The target was a LuxR-family two-component transcriptional regulator from Thalassospira: MTNHIIVADDHPLFREGLRRLVENAIVGSLVHESETYAEVCETAERFGPPSLFVLDLLFPGFDGAHSVQELRNRFPISPILIVSMMADDTVINTLLEAGANGFTSKAAPPAILENSLTKVMDGEIVICRESDIPAWEVKTSPTPVEALSPRQKEVLLYLRQGLSNKEIARALDISPFTVRIHVSALLKTLGVTTRAAAAAIAARERI

The starting design was a 67-residue minibinder: SLSDEELRRLLEKALDKLEEKAREKGLENHPEARERLQALREDLDRGDYDVVEFIFAYFYVYRLANR

Co-folded model of the target and the binder:
Amino acid sequence: MTNHIIVADDHPLFREGLRRLVENAIVGSLVHESETYAEVCETAERFGPPSLFVLDLLFPGFDGAHSVQELRNRFPISPILIVSMMADDTVINTLLEAGANGFTSKAAPPAILENSLTKVMDGEIVICRESDIPAWEVKTSPTPVEALSPRQKEVLLYLRQGLSNKEIARALDISPFTVRIHVSALLKTLGVTTRAAAAAIAARERI
Amino acid sequence: SLSDEELRRLLEKALDKLEEKAREKGLENHPEARERLQALREDLDRGDYDVVEFIFAYFYVYRLANR
Repeated sequence: MTNHIIVADDHPLFREGLRRLVENAIVGSLVHESETYAEVCETAERFGPPSLFVLDLLFPGFDGAHSVQELRNRFPISPILIVSMMADDTVINTLLEAGANGFTSKAAPPAILENSLTKVMDGEIVICRESDIPAWEVKTSPTPVEALSPRQKEVLLYLRQGLSNKEIARALDISPFTVRIHVSALLKTLGVTTRAAAAAIAARERI
Repeated sequence: SLSDEELRRLLEKALDKLEEKAREKGLENHPEARERLQALREDLDRGDYDVVEFIFAYFYVYRLANR
């Protein structure tokens, strides 16, 4: 039982972001990227039922609810999450009736999409329309250090010491890419935009 | 999957186009769009940004520009 996930979008930038998001959210997953519905079907036949389909609504060969129903008939158990720029309630309801397990707007922050991924894999039905998405906050004040996760606090300690992402990666035995993700999340949580500002907070709080 | 250099080039080109589209649509007068575009440009120039956060913020602004 390989935990493989099929991600389909013909926009190379969004597909890259989605792949990285899925890899980070579902550790140990094997992510297959597809640009067309034919590739989605070929991949699913070759590697067996995926643990999750993450599909754009508008990409070559995909025929909306008809294609969702085709996938559901072929793969009765595999969850299907639709991620699209636009869909009204009529389109969303039609997709769910055809067998989709969820819908999330592409305008959503990555934390929202990550939550949708995990909930759909857990068997929940998830709908996150653009209207359900809170406005992305502009950073106006710092958040207390207590709001950080334990891993974020570890990274913050190294930032205070002036370590580079490569040095932090070695200290924590993780990739520099993973460190960049933690630094970005840490800055966002603290409500600052720079590593220097985060280091200053850490110094003030005696971390 | 893209190399870091290929991804940076793609992000640069995408942001250039989005900034031009936003100017054409008058979004430079939209406070949220202006602030987010500026943040994206600053992040890209520094090279110290989370790729996932950048891409998703880009598509958020893209959605505003295509309303």

The site centred on a helical patch of the target, where Leu13, Phe14, Gly17 and Leu21 formed a nonpolar surface near Met85 and Pro110, bordered by charged Glu16, Arg20 and Glu130. The binder laid helix 3 across this patch, while helix 1 reached target Leu13 and Glu16. All structures and outcomes here were computed by a model, not measured in experiments.

## Mutant 1: L11K

Against the starting design, L11K was predicted to make a poorer binder. Leu11, in binder helix 1, had rested against target Leu13, which lysine only grazed. A charged side chain was probably a poor cover for that nonpolar residue, and leucine stayed.

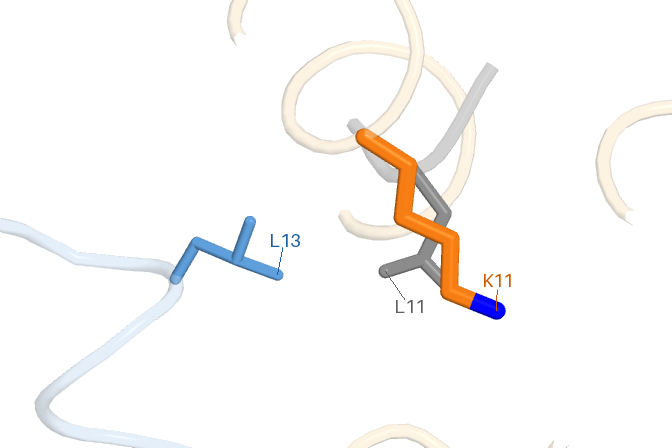
L11K beside target Leu13, with the old side chain gray, the new one orange and the target's residues blue. Throughout, dashed lines are the polar contacts of just the one model drawn; only those that persist from model to model count as bonds in the text.

## Mutant 2: L10I

L10I appeared to have little effect on predicted binding. Isoleucine, in helix 1, met target Leu13 more lightly than leucine had, and the binder shifted, parting its Tyr62 from target Met85. Another nonpolar side chain seemed tolerable here, but the starting design remained the running best.

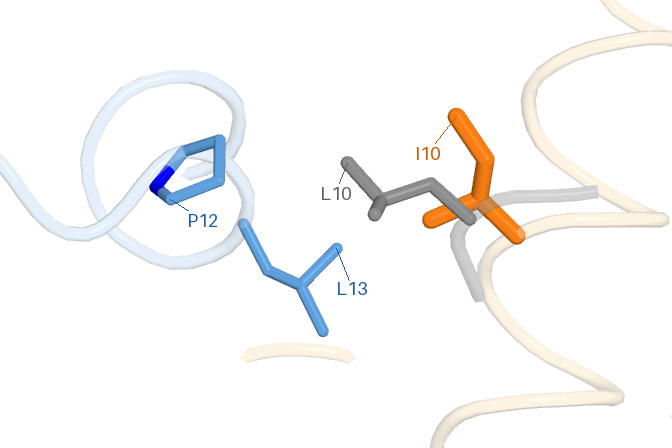
L10I beside target Pro12 and Leu13.

## Mutant 3: D43A

D43A rendered the binder more potent at binding in the model, and became the running best. Asp43, in helix 2, had lacked a stable partner, whereas alanine lay against target Thr140. The binder moved, bringing its Arg36 and Leu40 onto target Val138 and giving its Ser1 a backbone hydrogen bond to target Glu33. Removing a negative charge may have eased the approach to this target loop, which carries Glu137.

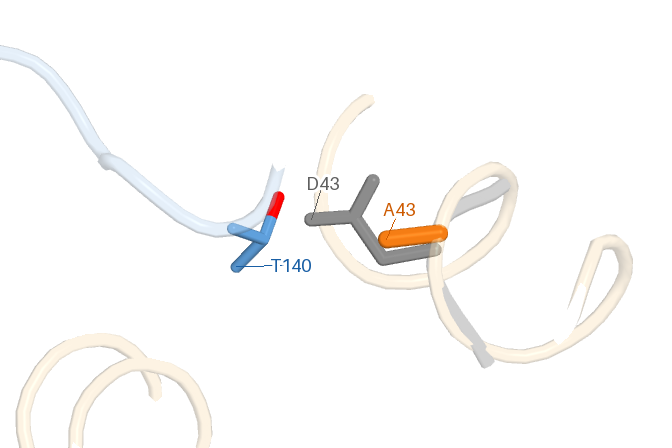
D43A beside target Thr140, with the old binder laid onto the new pose.

## Mutant 4: F59Y

With F59Y, affinity was expected to fall sharply. Phe59, in binder helix 3, had nestled among target His11, Leu13, Phe14 and Met85. Tyrosine gained a hydrogen bond to His11 but lost Leu13 and Met85. Its hydroxyl probably fitted badly in this largely nonpolar pocket, and the mutation was dropped.

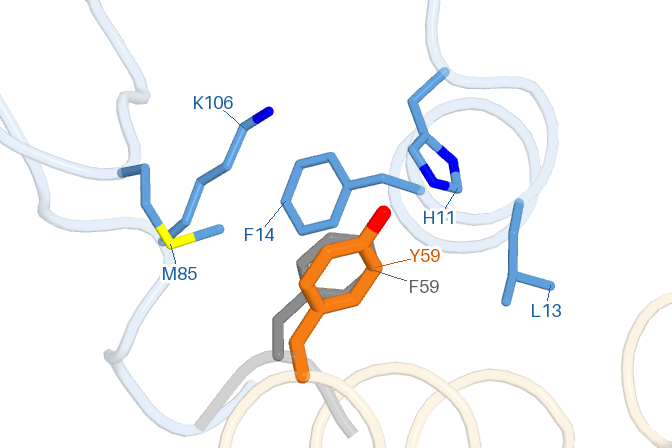
F59Y among target His11, Leu13, Phe14, Met85 and Lys106.

## Mutant 5: A14D, V52I and R63Y

Together, A14D, V52I and R63Y were predicted to make a better binder, and all three joined D43A in the running best. In helix 1, Asp14 leaned on target Leu13, which alanine had only brushed. In helix 3, the larger Ile52 added target Leu21 to valine's contacts with Arg20 and Pro110. Binder Tyr63 stayed against target Ala107 and Glu130, but gave up arginine's salt bridge to Glu130 and its contacts with Met85 and Met86. This mutant alone could not show which mutation helped.

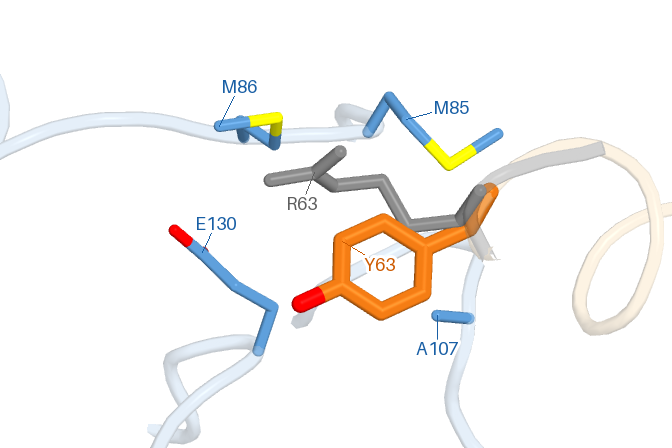
R63Y among target Met85, Met86, Ala107 and Glu130.

## Mutant 6: L7I, L10E and I55A

L7I, L10E and I55A appeared to impair predicted binding severely, and were discarded. Binder Leu7 had skimmed the target, Leu10 had covered target Pro12 and Leu13, and Ile55 had spanned target Leu13, Glu16 and Gly17. The mutant could not be placed reliably, so there were no new contacts to interpret, though lost nonpolar packing was a plausible cause.

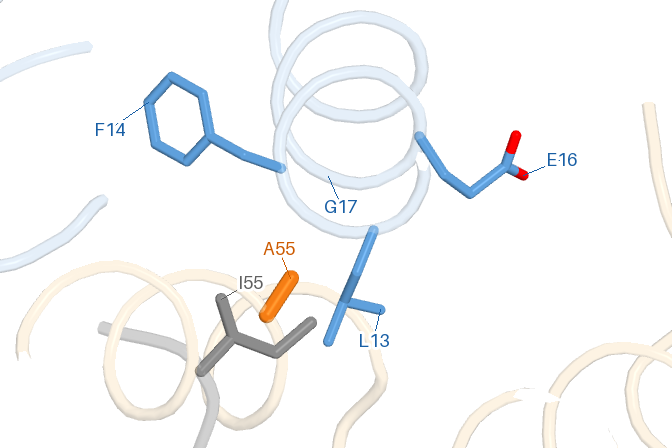
I55A with target Leu13, Phe14, Glu16 and Gly17.

## Mutant 7: F59Y

F59Y, retried on the current running best, rendered the binder far less potent at binding in the model. Tyrosine kept target His11, Leu13 and Phe14 but again lost Met85. The binder shifted, and its Arg36 let go of target Trp136, Glu137 and Val138. The hydroxyl seemed unwelcome in both backgrounds, so Phe59 stayed.

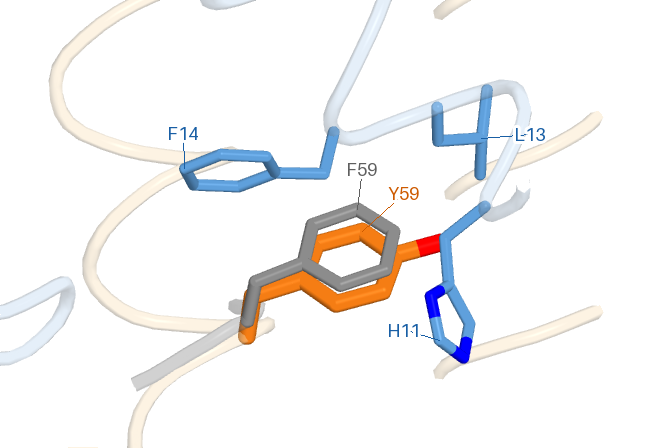
F59Y beside target His11, Leu13 and Phe14, with the old binder laid onto the new pose.

## Mutant 8: L10E

With L10E alone, affinity was expected to drop steeply. Leucine had covered target Pro12 and Leu13, whereas glutamate found no lasting contact. The binder moved, and its Ser1 and Leu2 left target Arg19 and Glu16, respectively. Since isoleucine had been tolerated, position 10 probably needed nonpolar character more than an exact shape. Leucine was retained.

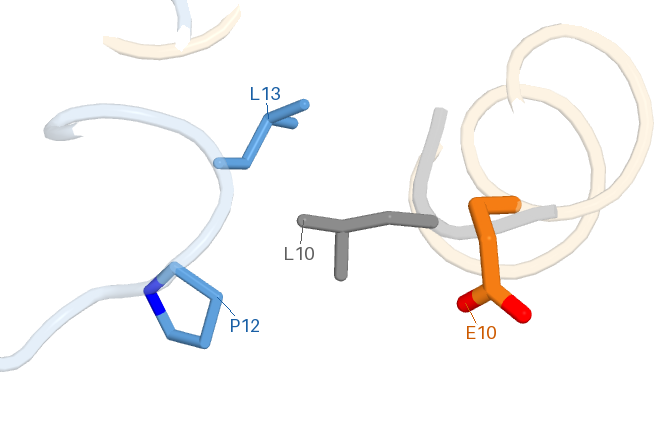
L10E beside target Pro12 and Leu13.

## Mutant 9: L10E, I55S and F59Y

Against the running best, L10E, I55S and F59Y were predicted to make a much poorer binder, and none was kept. In a shifted pose, binder Glu10 had no steady partner, Ser55 reached only target Leu13, and Tyr59 traded Leu13 for target Lys106. L10E and F59Y had each been costly alone, so serine's share was unknown.

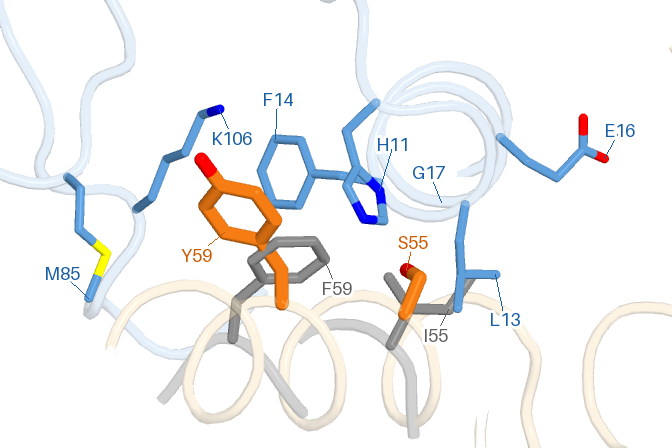
F59Y and I55S among target His11, Leu13, Phe14, Glu16, Gly17, Met85 and Lys106.

## Mutant 10: I55A

I55A by itself appeared to weaken modelled binding greatly, and was set aside. Alanine, in helix 3, kept target Leu13 but fell short of Glu16 and Gly17, and the binder shifted. Glycine has no side chain and leaves a hollow on a helix, which isoleucine probably filled and alanine could not.

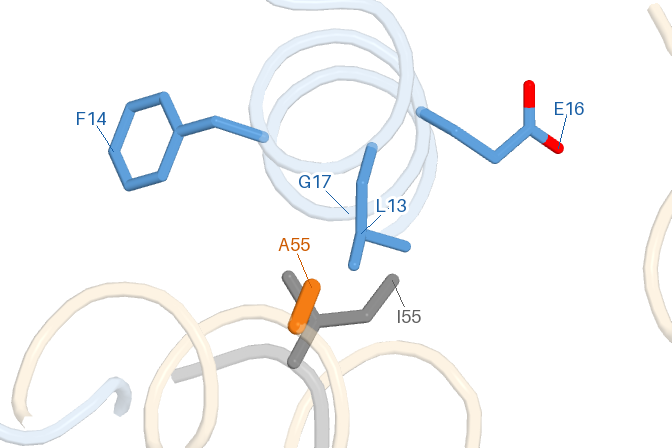
I55A facing target Leu13, Phe14, Glu16 and Gly17.

## Mutant 11: L7I, L11M and F54Y

L7I, L11M and F54Y rendered the binder less potent at binding in the model, and were not carried forward. Binder Ile7 settled on target Glu16, which leucine had grazed, Met11 kept target Leu13, and Tyr54 lost a faint contact with target Thr140. Binder Asp14 and Tyr58 also came away from Leu13. Thinner coverage of that leucine may have mattered, but no single mutation could be blamed.

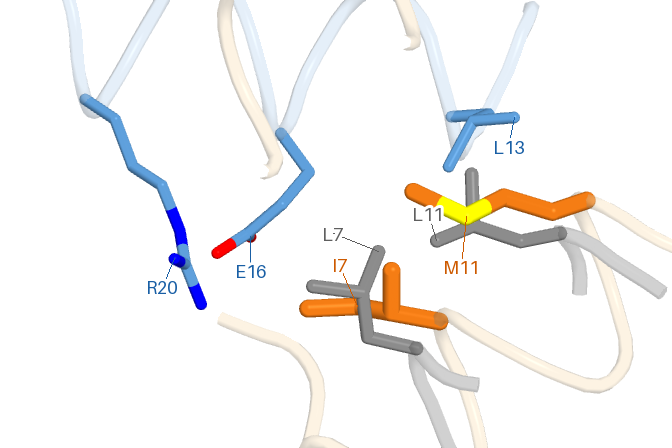
L7I and L11M beside target Leu13, Glu16 and Arg20.

## Mutant 12: E53S

With E53S, affinity was expected to decrease. Glu53, in binder helix 3, had lain against target Pro110, while the shorter serine only brushed target Lys139. Binder Phe59 also lost target Met85. Glutamate's carbon stem may have supplied useful packing despite its charged tip, and it stayed.

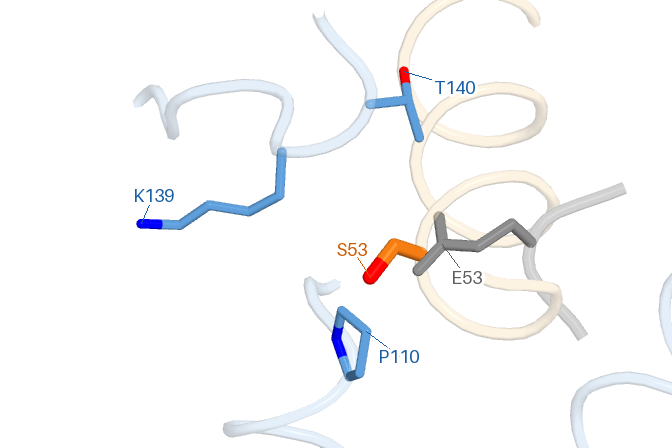
E53S near target Pro110, Lys139 and Thr140.

## Mutant 13: I55L

I55L was predicted to make a far poorer binder than the running best, which stood. Like alanine, leucine kept target Leu13 but lost Glu16 and Gly17, and binder Phe56 came off target Phe14. Leucine matches isoleucine in size but branches farther from the backbone, so this position seemed to depend on shape as well as bulk.

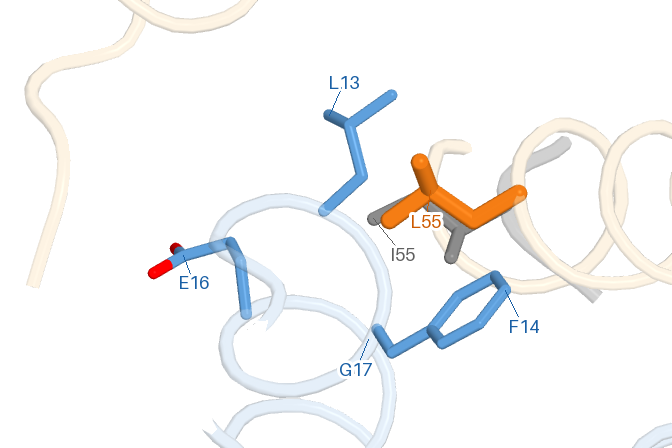
I55L facing target Leu13, Phe14, Glu16 and Gly17.

## Mutant 14: I52V

I52V appeared to impair computed binding heavily, so Ile52 stayed. This reversal isolated one mutation from mutant 5 and suggested that isoleucine's extra carbon mattered in this background. Yet valine still touched target Arg20, Leu21 and Pro110, so the local contacts did not explain the drop. Elsewhere, binder Phe59 lost target Met85, and binder Arg36 lost its salt bridge to target Glu137.

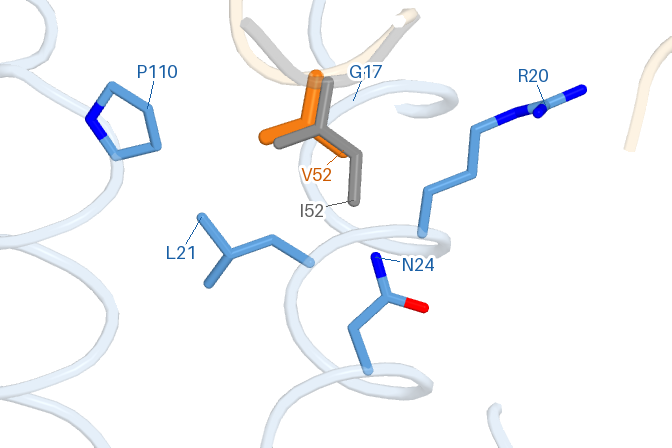
I52V among target Gly17, Arg20, Leu21, Asn24 and Pro110.

## Mutant 15: A43R

With A43R, affinity was expected to stay about the same, and the running best was unchanged. Alanine by now only grazed target Thr140, whereas arginine pressed against it and hydrogen-bonded to the backbone of target Lys139. Since small and large side chains fared alike, the earlier gain at position 43 probably came from removing aspartate.

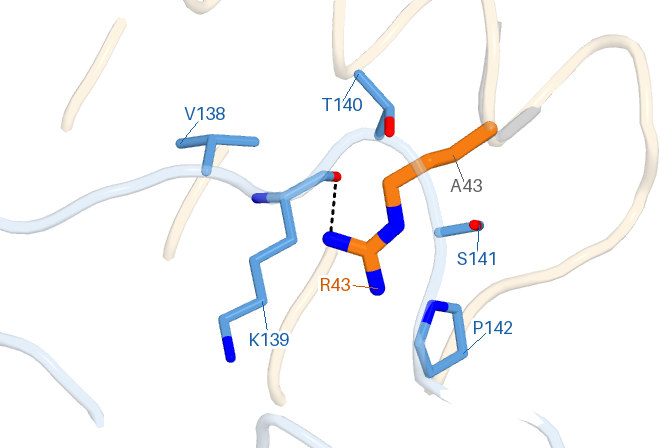
A43R beside target Val138 through Pro142, with the old binder laid onto the new pose.

## The final design and what the target wanted

The overall best was mutant 5, which carried A14D, D43A, V52I and R63Y and was predicted to bind better than the start: SLSDEELRRLLEKDLDKLEEKAREKGLENHPEARERLQALREALDRGDYDVIEFIFAYFYVYYLANR

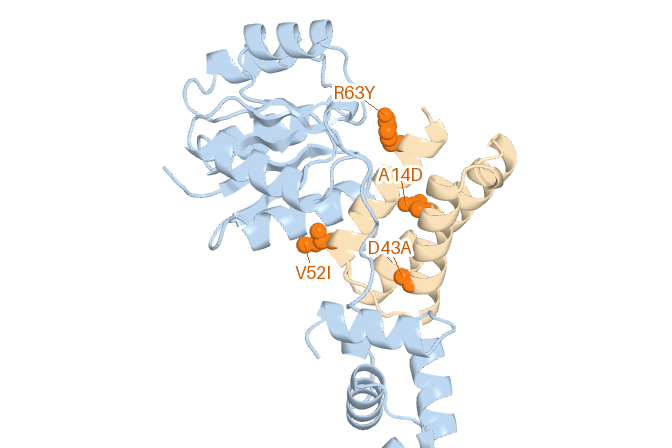
The final complex, with the target pale blue, the binder pale orange and the side chains changed from the start as orange spheres.

The predictions favored a closely fitted nonpolar face on binder helix 3: isoleucine at 52 against target Leu21 and Pro110, isoleucine at 55 over target Gly17, and phenylalanine at 59 between target Phe14 and Met85. Binder Phe56 also sat in this core but was never varied. In helix 1, they favored leucine or isoleucine at 10 and leucine at 11, beside target Leu13. At the edges, they preferred glutamate to serine at 53, and accepted alanine or arginine in place of aspartate at 43.

The predictions argued against glutamate at 10, lysine at 11, a hydroxyl on the ring at 59, a shorter side chain at 52, and a smaller or differently branched one at 55. Added hydrogen bonds did not ensure better predicted binding, while even conservative changes to the core could cost a great deal.